Researcher: The target is a WYL domain-containing protein from Pseudomonadota.

Target sequence: MPTKILLEAIARKNCIEAVYNRSAVKLAPHILYTRHGEIYLDAVTMAREGKPPREVKIGSFKVTGLSEVALAPDGFRTQPVFEPEAERYAGVTLFAIEP

Starting minibinder: MKEEAKAVRRLIEELRYYYKRVDDEEEKEEVRELLRFLARYPLKGGPAFEEYIELFAAVGDVDDEEVYRKAMRQIIRYAVKKLRKAA

Folding the sequences together gives this model.
Amino acid sequence: MPTKILLEAIARKNCIEAVYNRSAVKLAPHILYTRHGEIYLDAVTMAREGKPPREVKIGSFKVTGLSEVALAPDGFRTQPVFEPEAERYAGVTLFAIEP
Amino acid sequence: MKEEAKAVRRLIEELRYYYKRVDDEEEKEEVRELLRFLARYPLKGGPAFEEYIELFAAVGDVDDEEVYRKAMRQIIRYAVKKLRKAA
């Protein structure tokens, strides 16, 4: 379970590298929360298979589906696309990035 | 059951450690509230709190003091908010 690395990354504003659905991803993790008894991470994808995305958007990642999780040296700033007051986080937030 | 009880005992120890390092009275009260809940947890535990127990276990392994403090503060606050809502 990669929970410690995710906590460190959110607290420090460091990217992580991981494998999700067999794809290598570099993520900027923003919030851990629950959905139907499962822990989810909402993060901005910084790279997929080594290539940057065409647009900045927040994605939802099931934490148990993340493998080979490692803290990356890359820092990031809290992204404007992240809406901490979104209804999906209400009452179910576990840990969130600070402004 | 045995794994959950072990996790709860670890969490109680972690919260007592954290309590000794907290200077803010409101945060101390929140920690006391969690400790009171956990003292009854084997009798009154439920699935709604299991994610917090797992998360607290991960925080206990963090070596960086600033990361530890930041995580404990937020998670305690969210956990207490959840307890108060369920009461």
């Amino acid at each position: 379970m990669p929970t410690k690395i995710l906590l460190e990354a959110i607290a420090r504003k460091n990217c992580i590298e991981a494998v999700y659905n067999r794809s290598a991803v570099k993520l900027a993790p923003h919030i851990l929360y629950t959905r139907h008894g499962e822990i989810y991470l909402d993060a901005v994808t910084m790279a997929r298979e080594g290539k940057p995305p065409r647009e900045v958007k927040i994605g939802s990642f099931k934490v148990t589906g993340l493998s080979e999780v490692a803290l990356a040296p890359d820092g990031f700033r809290t992204q404007p696309v992240f809406e901490p007051e979104a209804e999906r986080y209400a009452g179910v937030t576990l840990f969130a990035i600070e402004p | 059951m045995k794994e959950e009880a072990k996790a709860v005992r670890r969490l109680i120890e972690e919260l007592r450690y954290y309590y000794k390092r907290v200077d803010d009275e409101e945060e101390k009260e929140e920690v006391r509230e969690l400790l009171r809940f956990l003292a009854r947890y084997p009798l009154k535990g439920g699935p709604a709190f299991e994610e917090y127990i797992e998360l607290f276990a991960a925080v206990g392994d963090v070596d960086d003091e600033e990361v530890y403090r930041k995580a404990m503060r937020q998670i305690i606050r969210y956990a207490v908010k959840k307890l108060r809502k369920a009461a």

The structures and binding effects discussed here may be plausible, but all are computed rather than measured.

What does Tyr52Phe do in the binder's third helix?

Modeller: Predicted affinity decreases sharply. Tyr52 hydrogen-bonds to the backbone of target Thr93 and rests against Leu94, whereas phenylalanine, lacking the hydroxyl, holds neither contact here. Binder Glu51, Lys70 and Ile75 also lose contacts, suggesting a wider shift.

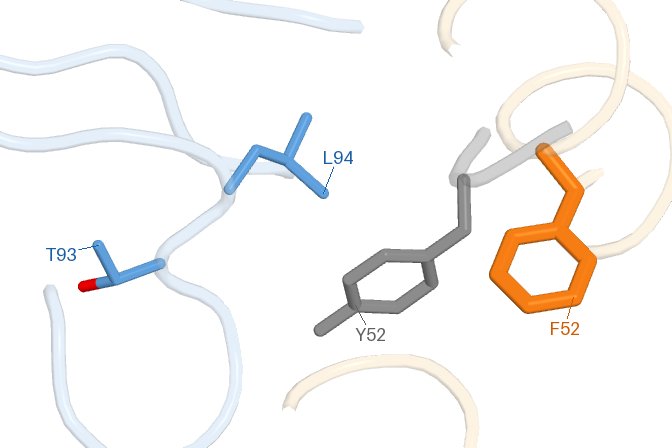
Tyr52Phe beside target Thr93 and Leu94, with the old side chain gray, the new one orange and target residues blue. Here and below, any dashes link polar atoms that lie close in one sampled model; a bond that most other predictions lack is treated as absent in the text.

Researcher: What about Asp64His, in the loop after that helix?

Modeller: The ranking is essentially unchanged, so the parent stays. The salt bridge to target Arg12 gives way to a glancing contact. New contacts from binder Lys70 to Phe95 and Gln74 to Glu98 may compensate.

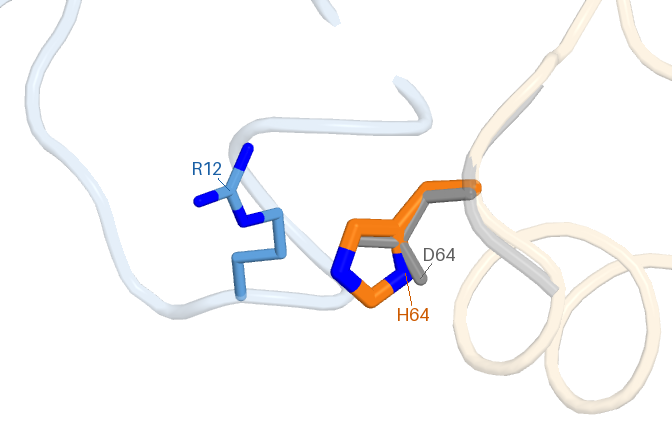
Asp64His with target Arg12.

Researcher: And Glu54Phe, back in helix 3?

Modeller: It comes out behind in the prediction. Glutamate only brushes target Met1, Thr3 and Ile39, while the ring settles against Met1 and Thr3. That added packing leaves the decline unexplained.

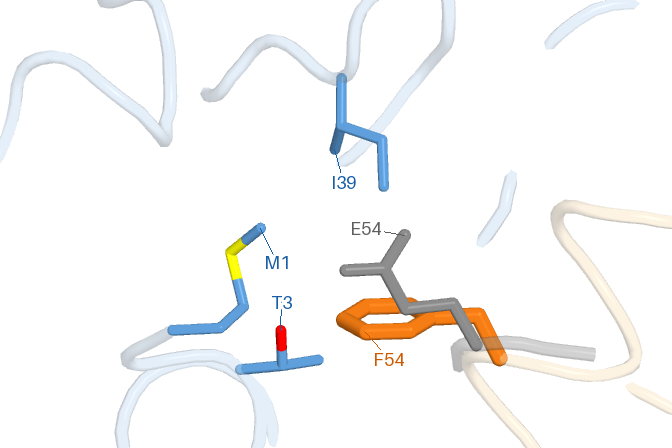
Glu54Phe near target Met1, Thr3 and Ile39.

Researcher: How does Asp61Gln/Gln74Lys fare?

Modeller: It ranks far worse, with no reliable bound arrangement. In the parent, Asp61's backbone hydrogen-bonds to target Lys4, while Gln74 in helix 4 lies against Phe95 and bonds to Ala96's backbone. Either substitution could be responsible.

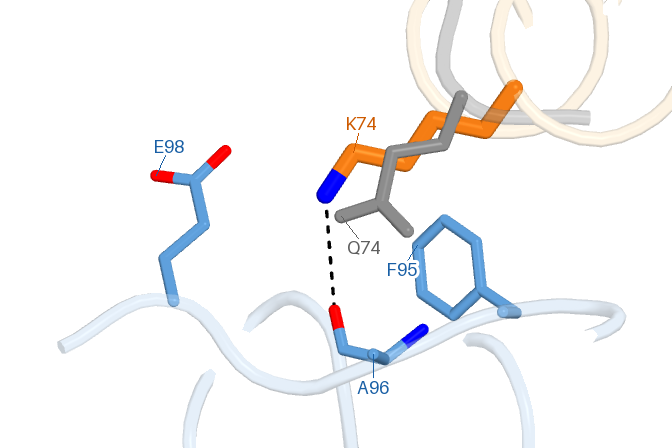
Gln74Lys with target Phe95, Ala96 and Glu98.

Researcher: What happens with Val67Thr/Lys82Leu, both in helix 4?

Modeller: The modelled interaction gets much weaker, and the binder's placement becomes uncertain. Val67 sits against target Glu8, Ala11 and Arg12, while Lys82 only grazes Gly91. A hydroxyl may be unwelcome in valine's spot, though the pair prevents a firm attribution.

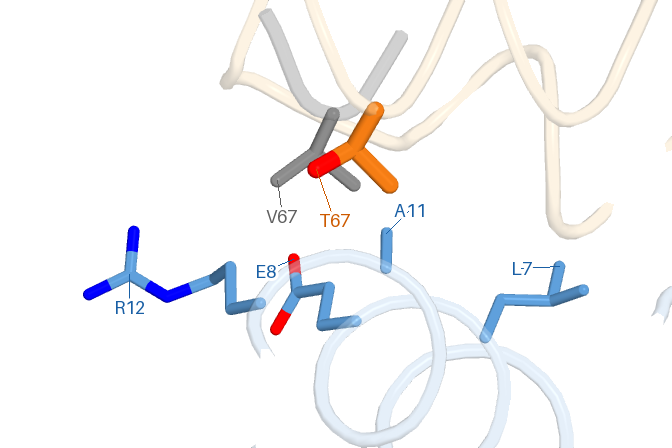
Val67Thr with target Leu7, Glu8, Ala11 and Arg12.

Researcher: And Glu54Pro?

Modeller: This mutant ranks worse. The faint contacts at 54 disappear, and although binder Leu55 and Ala58 gain packing, Glu51 leaves target Leu94 and Lys70 loses its bond to Ala11. Proline lacks a backbone NH and may distort the helix.

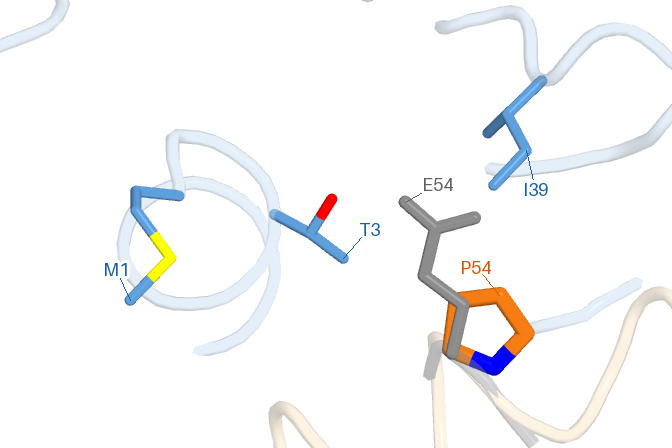
Glu54Pro near target Met1, Thr3 and Ile39.

Researcher: What does Ala71Gln do in helix 4?

Modeller: It falls far behind in the prediction. Alanine touches only target Phe95. Glutamine also reaches Ala11 and hydrogen-bonds to Leu7's backbone, but binder Val67 loses Glu8 and Ala11. Burying an amide among nonpolar residues may cost more than the bond returns.

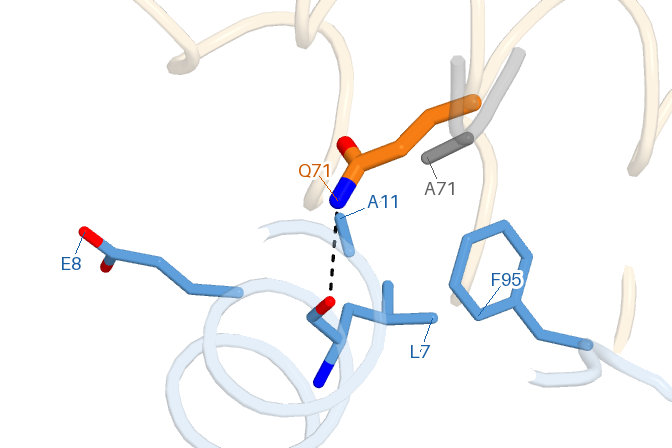
Ala71Gln among target Leu7, Glu8, Ala11 and Phe95.

Researcher: How about Glu51Leu/Ile75Val, one in each of those helices?

Modeller: Predicted affinity decreases steeply. Glu51 lies across target Thr34, Ile39 and Leu94, but leucine keeps only Ile39. At 75, the shorter valine gives up Phe95 and merely skims Leu94. Both sites lose packing, so both may contribute.

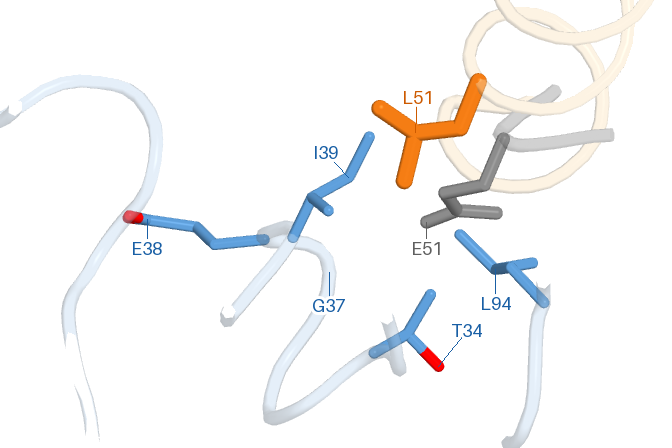
Glu51Leu with target Thr34, Gly37, Glu38, Ile39 and Leu94.

Researcher: And Ala71Ile?

Modeller: Predicted affinity increases, and this mutant becomes the parent. Isoleucine extends alanine's contact with target Phe95 to Leu7 and Ala11, while binder Leu55, Ala58 and Val62 gain packing on Thr3 or Lys4. Glutamine reaches the same three residues, so the difference probably lies in filling this space with a nonpolar side chain.

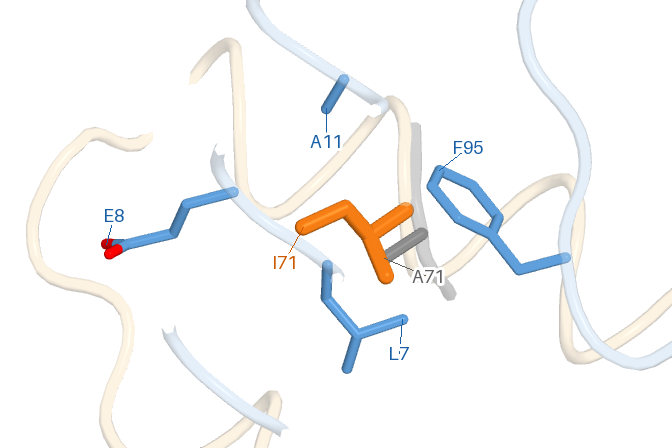
Ala71Ile among target Leu7, Glu8, Ala11 and Phe95.

Researcher: What does Tyr52Phe/Asp61Lys do on that parent?

Modeller: The pair comes out ahead in the prediction and is carried forward. Phe52 loses the bond to target Thr93 but keeps Leu94, and Lys61 stays against Lys4 without the backbone bond. Elsewhere, binder Glu54 bonds to Thr3, Ile75 reaches Leu7 and Tyr78 meets Phe95. Tyr52Phe alone ranks far worse in the starting design, so context seems to matter, but neither substitution can take sole credit.

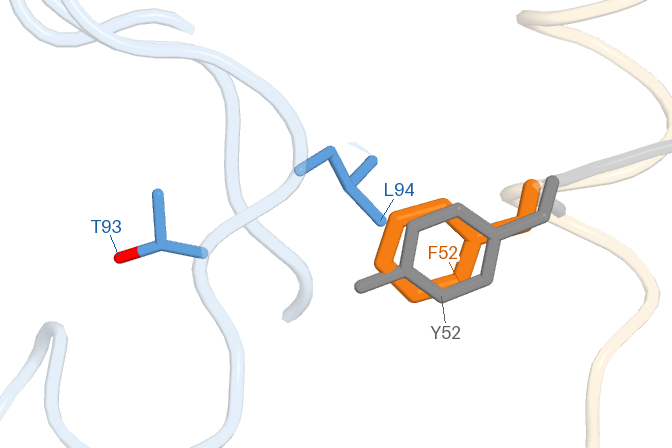
Tyr52Phe beside target Thr93 and Leu94.

Researcher: What about Gln74Asn?

Modeller: The modelled interaction gets far weaker, leaving no dependable pose. Gln74 lies against target Phe95 and Ala96 and hydrogen-bonds to Ala96's backbone. Asparagine has the same amide on a chain one carbon shorter, so reach probably matters.

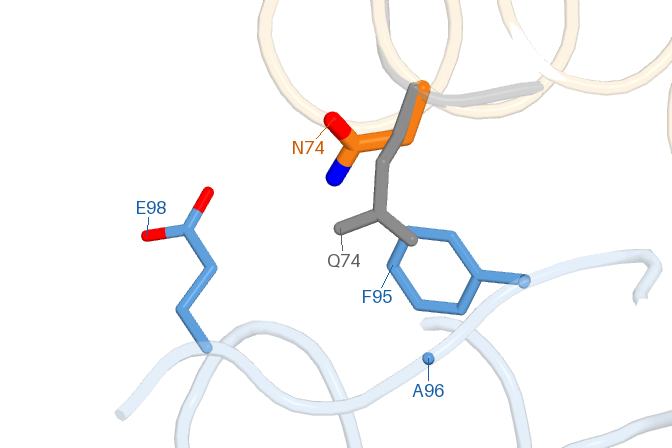
Gln74Asn laid onto the parent's pose, with target Phe95, Ala96 and Glu98.

Researcher: And Glu54Val/Lys85Ala?

Modeller: The prediction hardly moves, and the parent is retained. Valine trades the hydrogen bond to target Thr3 for a faint touch, and alanine drops Lys85's marginal contact with Gly91. Binder Asp63 also moves away from the like-charged Glu8, perhaps offsetting those losses.

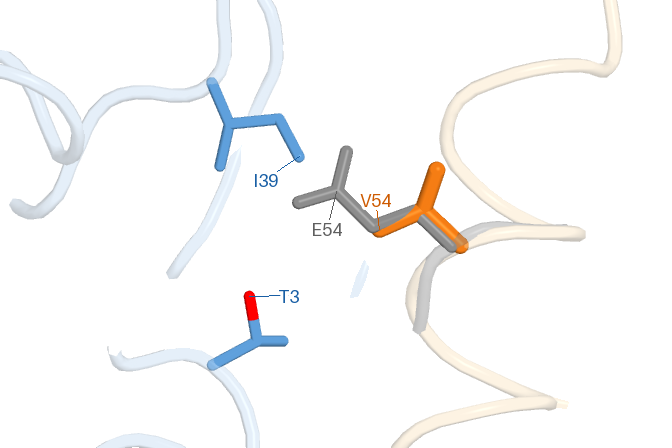
Glu54Val near target Thr3 and Ile39.

Researcher: How does Glu54Asp/Ile71Val compare?

Modeller: It ranks much worse. Aspartate loses the bond to target Thr3, and valine keeps Leu7 and Phe95 but not Ala11. Binder Ile75 also leaves Leu7. Since the previous mutant tolerates losing the Thr3 bond, I suspect the smaller residue at 71, though it isn't isolated.

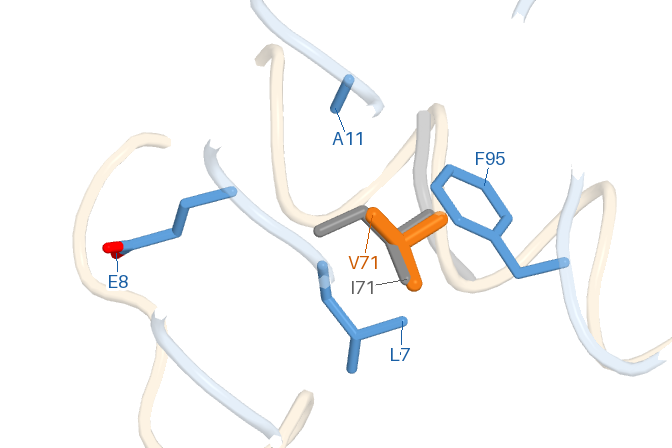
Ile71Val among target Leu7, Glu8, Ala11 and Phe95.

Researcher: What comes of Leu55Lys/Arg73Tyr?

Modeller: Predicted affinity decreases greatly, and no convincing complex emerges. Leu55 spans target Thr3, Leu7 and Leu94, whereas Arg73 has no lasting target contact. Placing a charge in leucine's largely nonpolar site is the likelier cause.

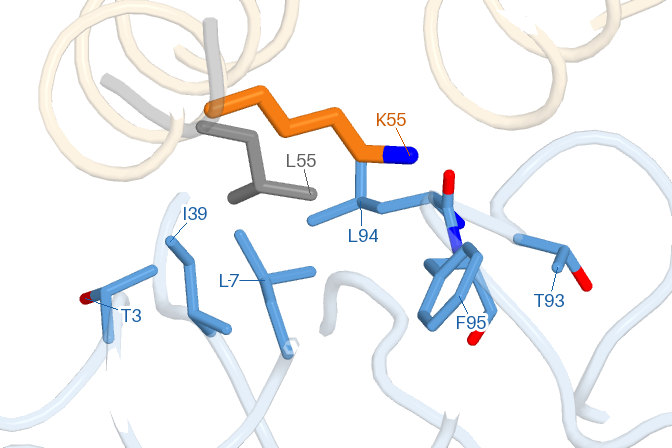
Leu55Lys laid onto the parent's pose, with target Thr3, Leu7, Ile39, Thr93, Leu94 and Phe95.

Researcher: And Phe52Leu/Lys61Met?

Modeller: That pair lands far behind in the prediction. Methionine preserves the contact with target Lys4, but leucine loses phenylalanine's hold on Leu94. Binder Glu51, Leu55 and Val62 also shed contacts. The ring may help seat helix 3.

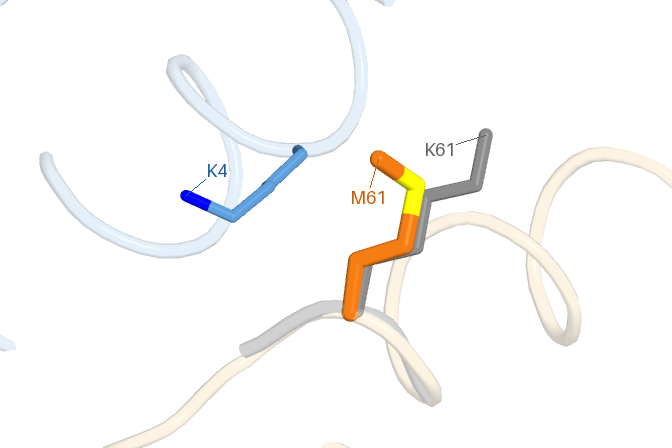
Lys61Met with target Lys4.

Researcher: What about Ile75Leu/Tyr78Asn in helix 4?

Modeller: The modelled interaction gets stronger, making this the parent. Leu75 keeps target Phe95 but releases Leu7. Asn78 exchanges tyrosine's packing on Thr93, Leu94 and Phe95 for a hydrogen bond to Leu94's backbone. Binder Gln74 adds a bond to Glu98, and Asp63 moves away from Glu8. Better polar pairing may outweigh the lost packing, though the two substitutions can't be separated.

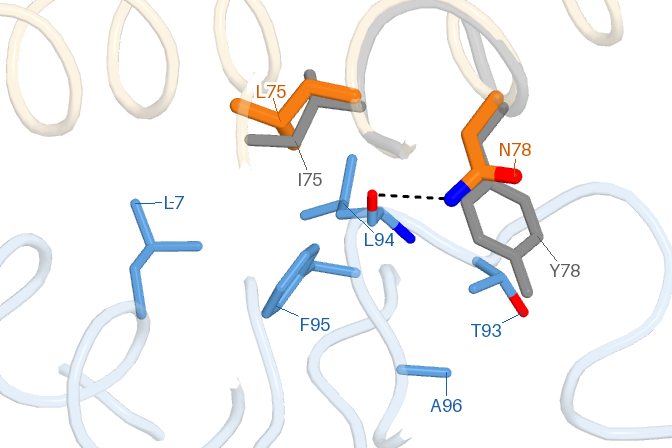
Ile75Leu/Tyr78Asn with target Leu7, Thr93, Leu94, Phe95 and Ala96.

Researcher: And Pro47Glu/Ala48Val, in the loop before helix 3?

Modeller: The mutant ranks worse. Neither position holds a steady target contact before or after, so contacts don't explain it. A change in loop shape is possible.

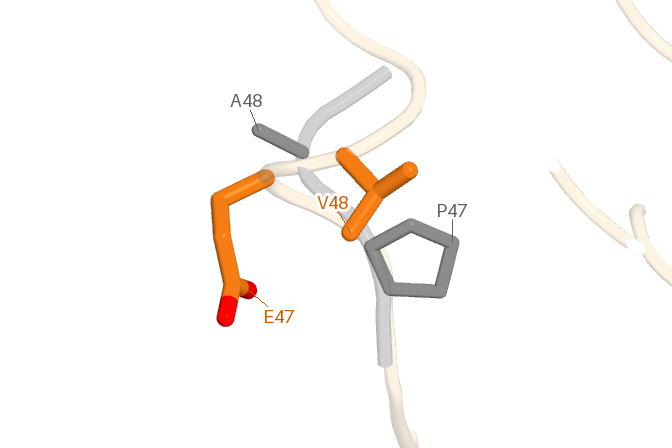
Pro47Glu/Ala48Val, with no target residue close enough to draw.

Researcher: How does Phe52Met/Val59Phe fare?

Modeller: Predicted affinity decreases substantially. Phe59 presses against target Leu7, which valine only brushes, but Met52 scarcely reaches Leu94. Binder Glu51 loses Leu94 too, and Glu54 and Ala58 lose Thr3. Either removing one ring or adding the other could displace helix 3.

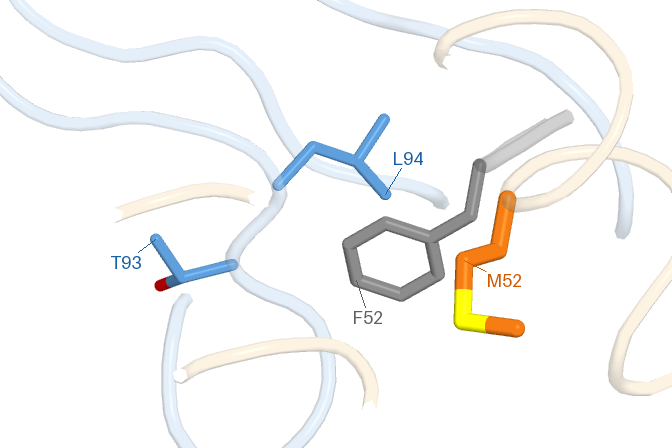
Phe52Met beside target Thr93 and Leu94.

Researcher: And Phe52His/Lys70Arg?

Modeller: It comes out about level in the prediction, so the parent stays. Histidine keeps the packing on target Leu94, consistent with a flat ring suiting position 52. Arginine preserves lysine's hydrogen bond to Ala11's backbone, though not its packing there, and binder Glu54 loses its bond to Thr3.

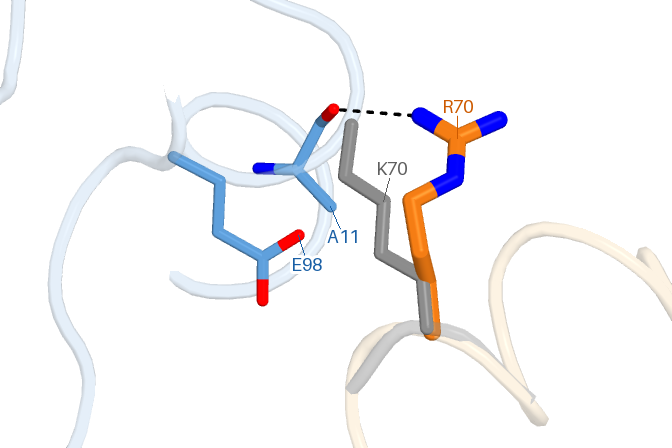
Lys70Arg with target Ala11 and Glu98.

Researcher: Which design is best overall?

Modeller: The one carrying Tyr52Phe/Asp61Lys/Ala71Ile/Ile75Leu/Tyr78Asn. It ranks far better than the start, and its interface is predicted with confidence.

Final sequence: MKEEAKAVRRLIEELRYYYKRVDDEEEKEEVRELLRFLARYPLKGGPAFEEFIELFAAVGKVDDEEVYRKIMRQLIRNAVKKLRKAA

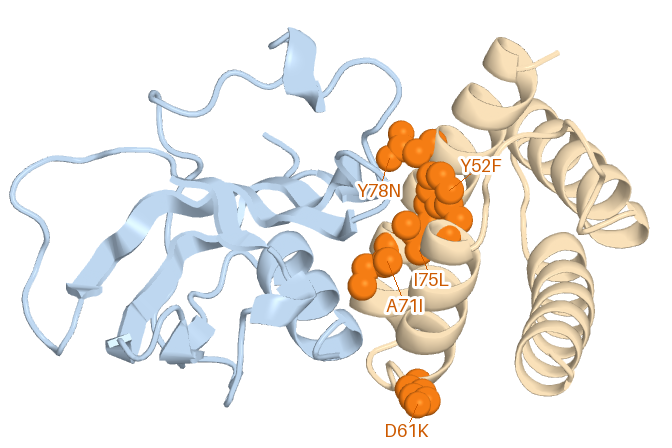
The final complex, with the target pale blue, the binder pale orange and side chains that differ from the start as orange spheres.

Researcher: What does this target want from a binder?

Modeller: The predictions favor nonpolar side chains from helices 3 and 4 covering target Leu7, Ala11, Leu94 and Phe95. Isoleucine at binder position 71 is the clearest single gain, with Leu55, Leu75 and Val67 extending the packed surface. A ring at 52 seems suited to Leu94, although whether tyrosine or phenylalanine does better depends on the rest of the design.

Around that core, they favor polar side chains that reach the target's backbone: Lys70 or arginine to Ala11, Gln74 to Ala96, and Asn78, introduced alongside Leu75, to Leu94. Glu51 lies across Thr34, Ile39 and Leu94, while Ala58, Lys61 and Val62 meet Lys4. The Asp64 salt bridge and the Glu54 hydrogen bond appear more dispensable.

The predictions argue against shortening Gln74, putting glutamine at 71, or using proline or phenylalanine at 54. On evidence from paired substitutions only, they also discourage a charge at 55, threonine at 67, valine at 71 or 75, and leucine or methionine at 52. Extra contacts alone are no reason to expect tighter binding.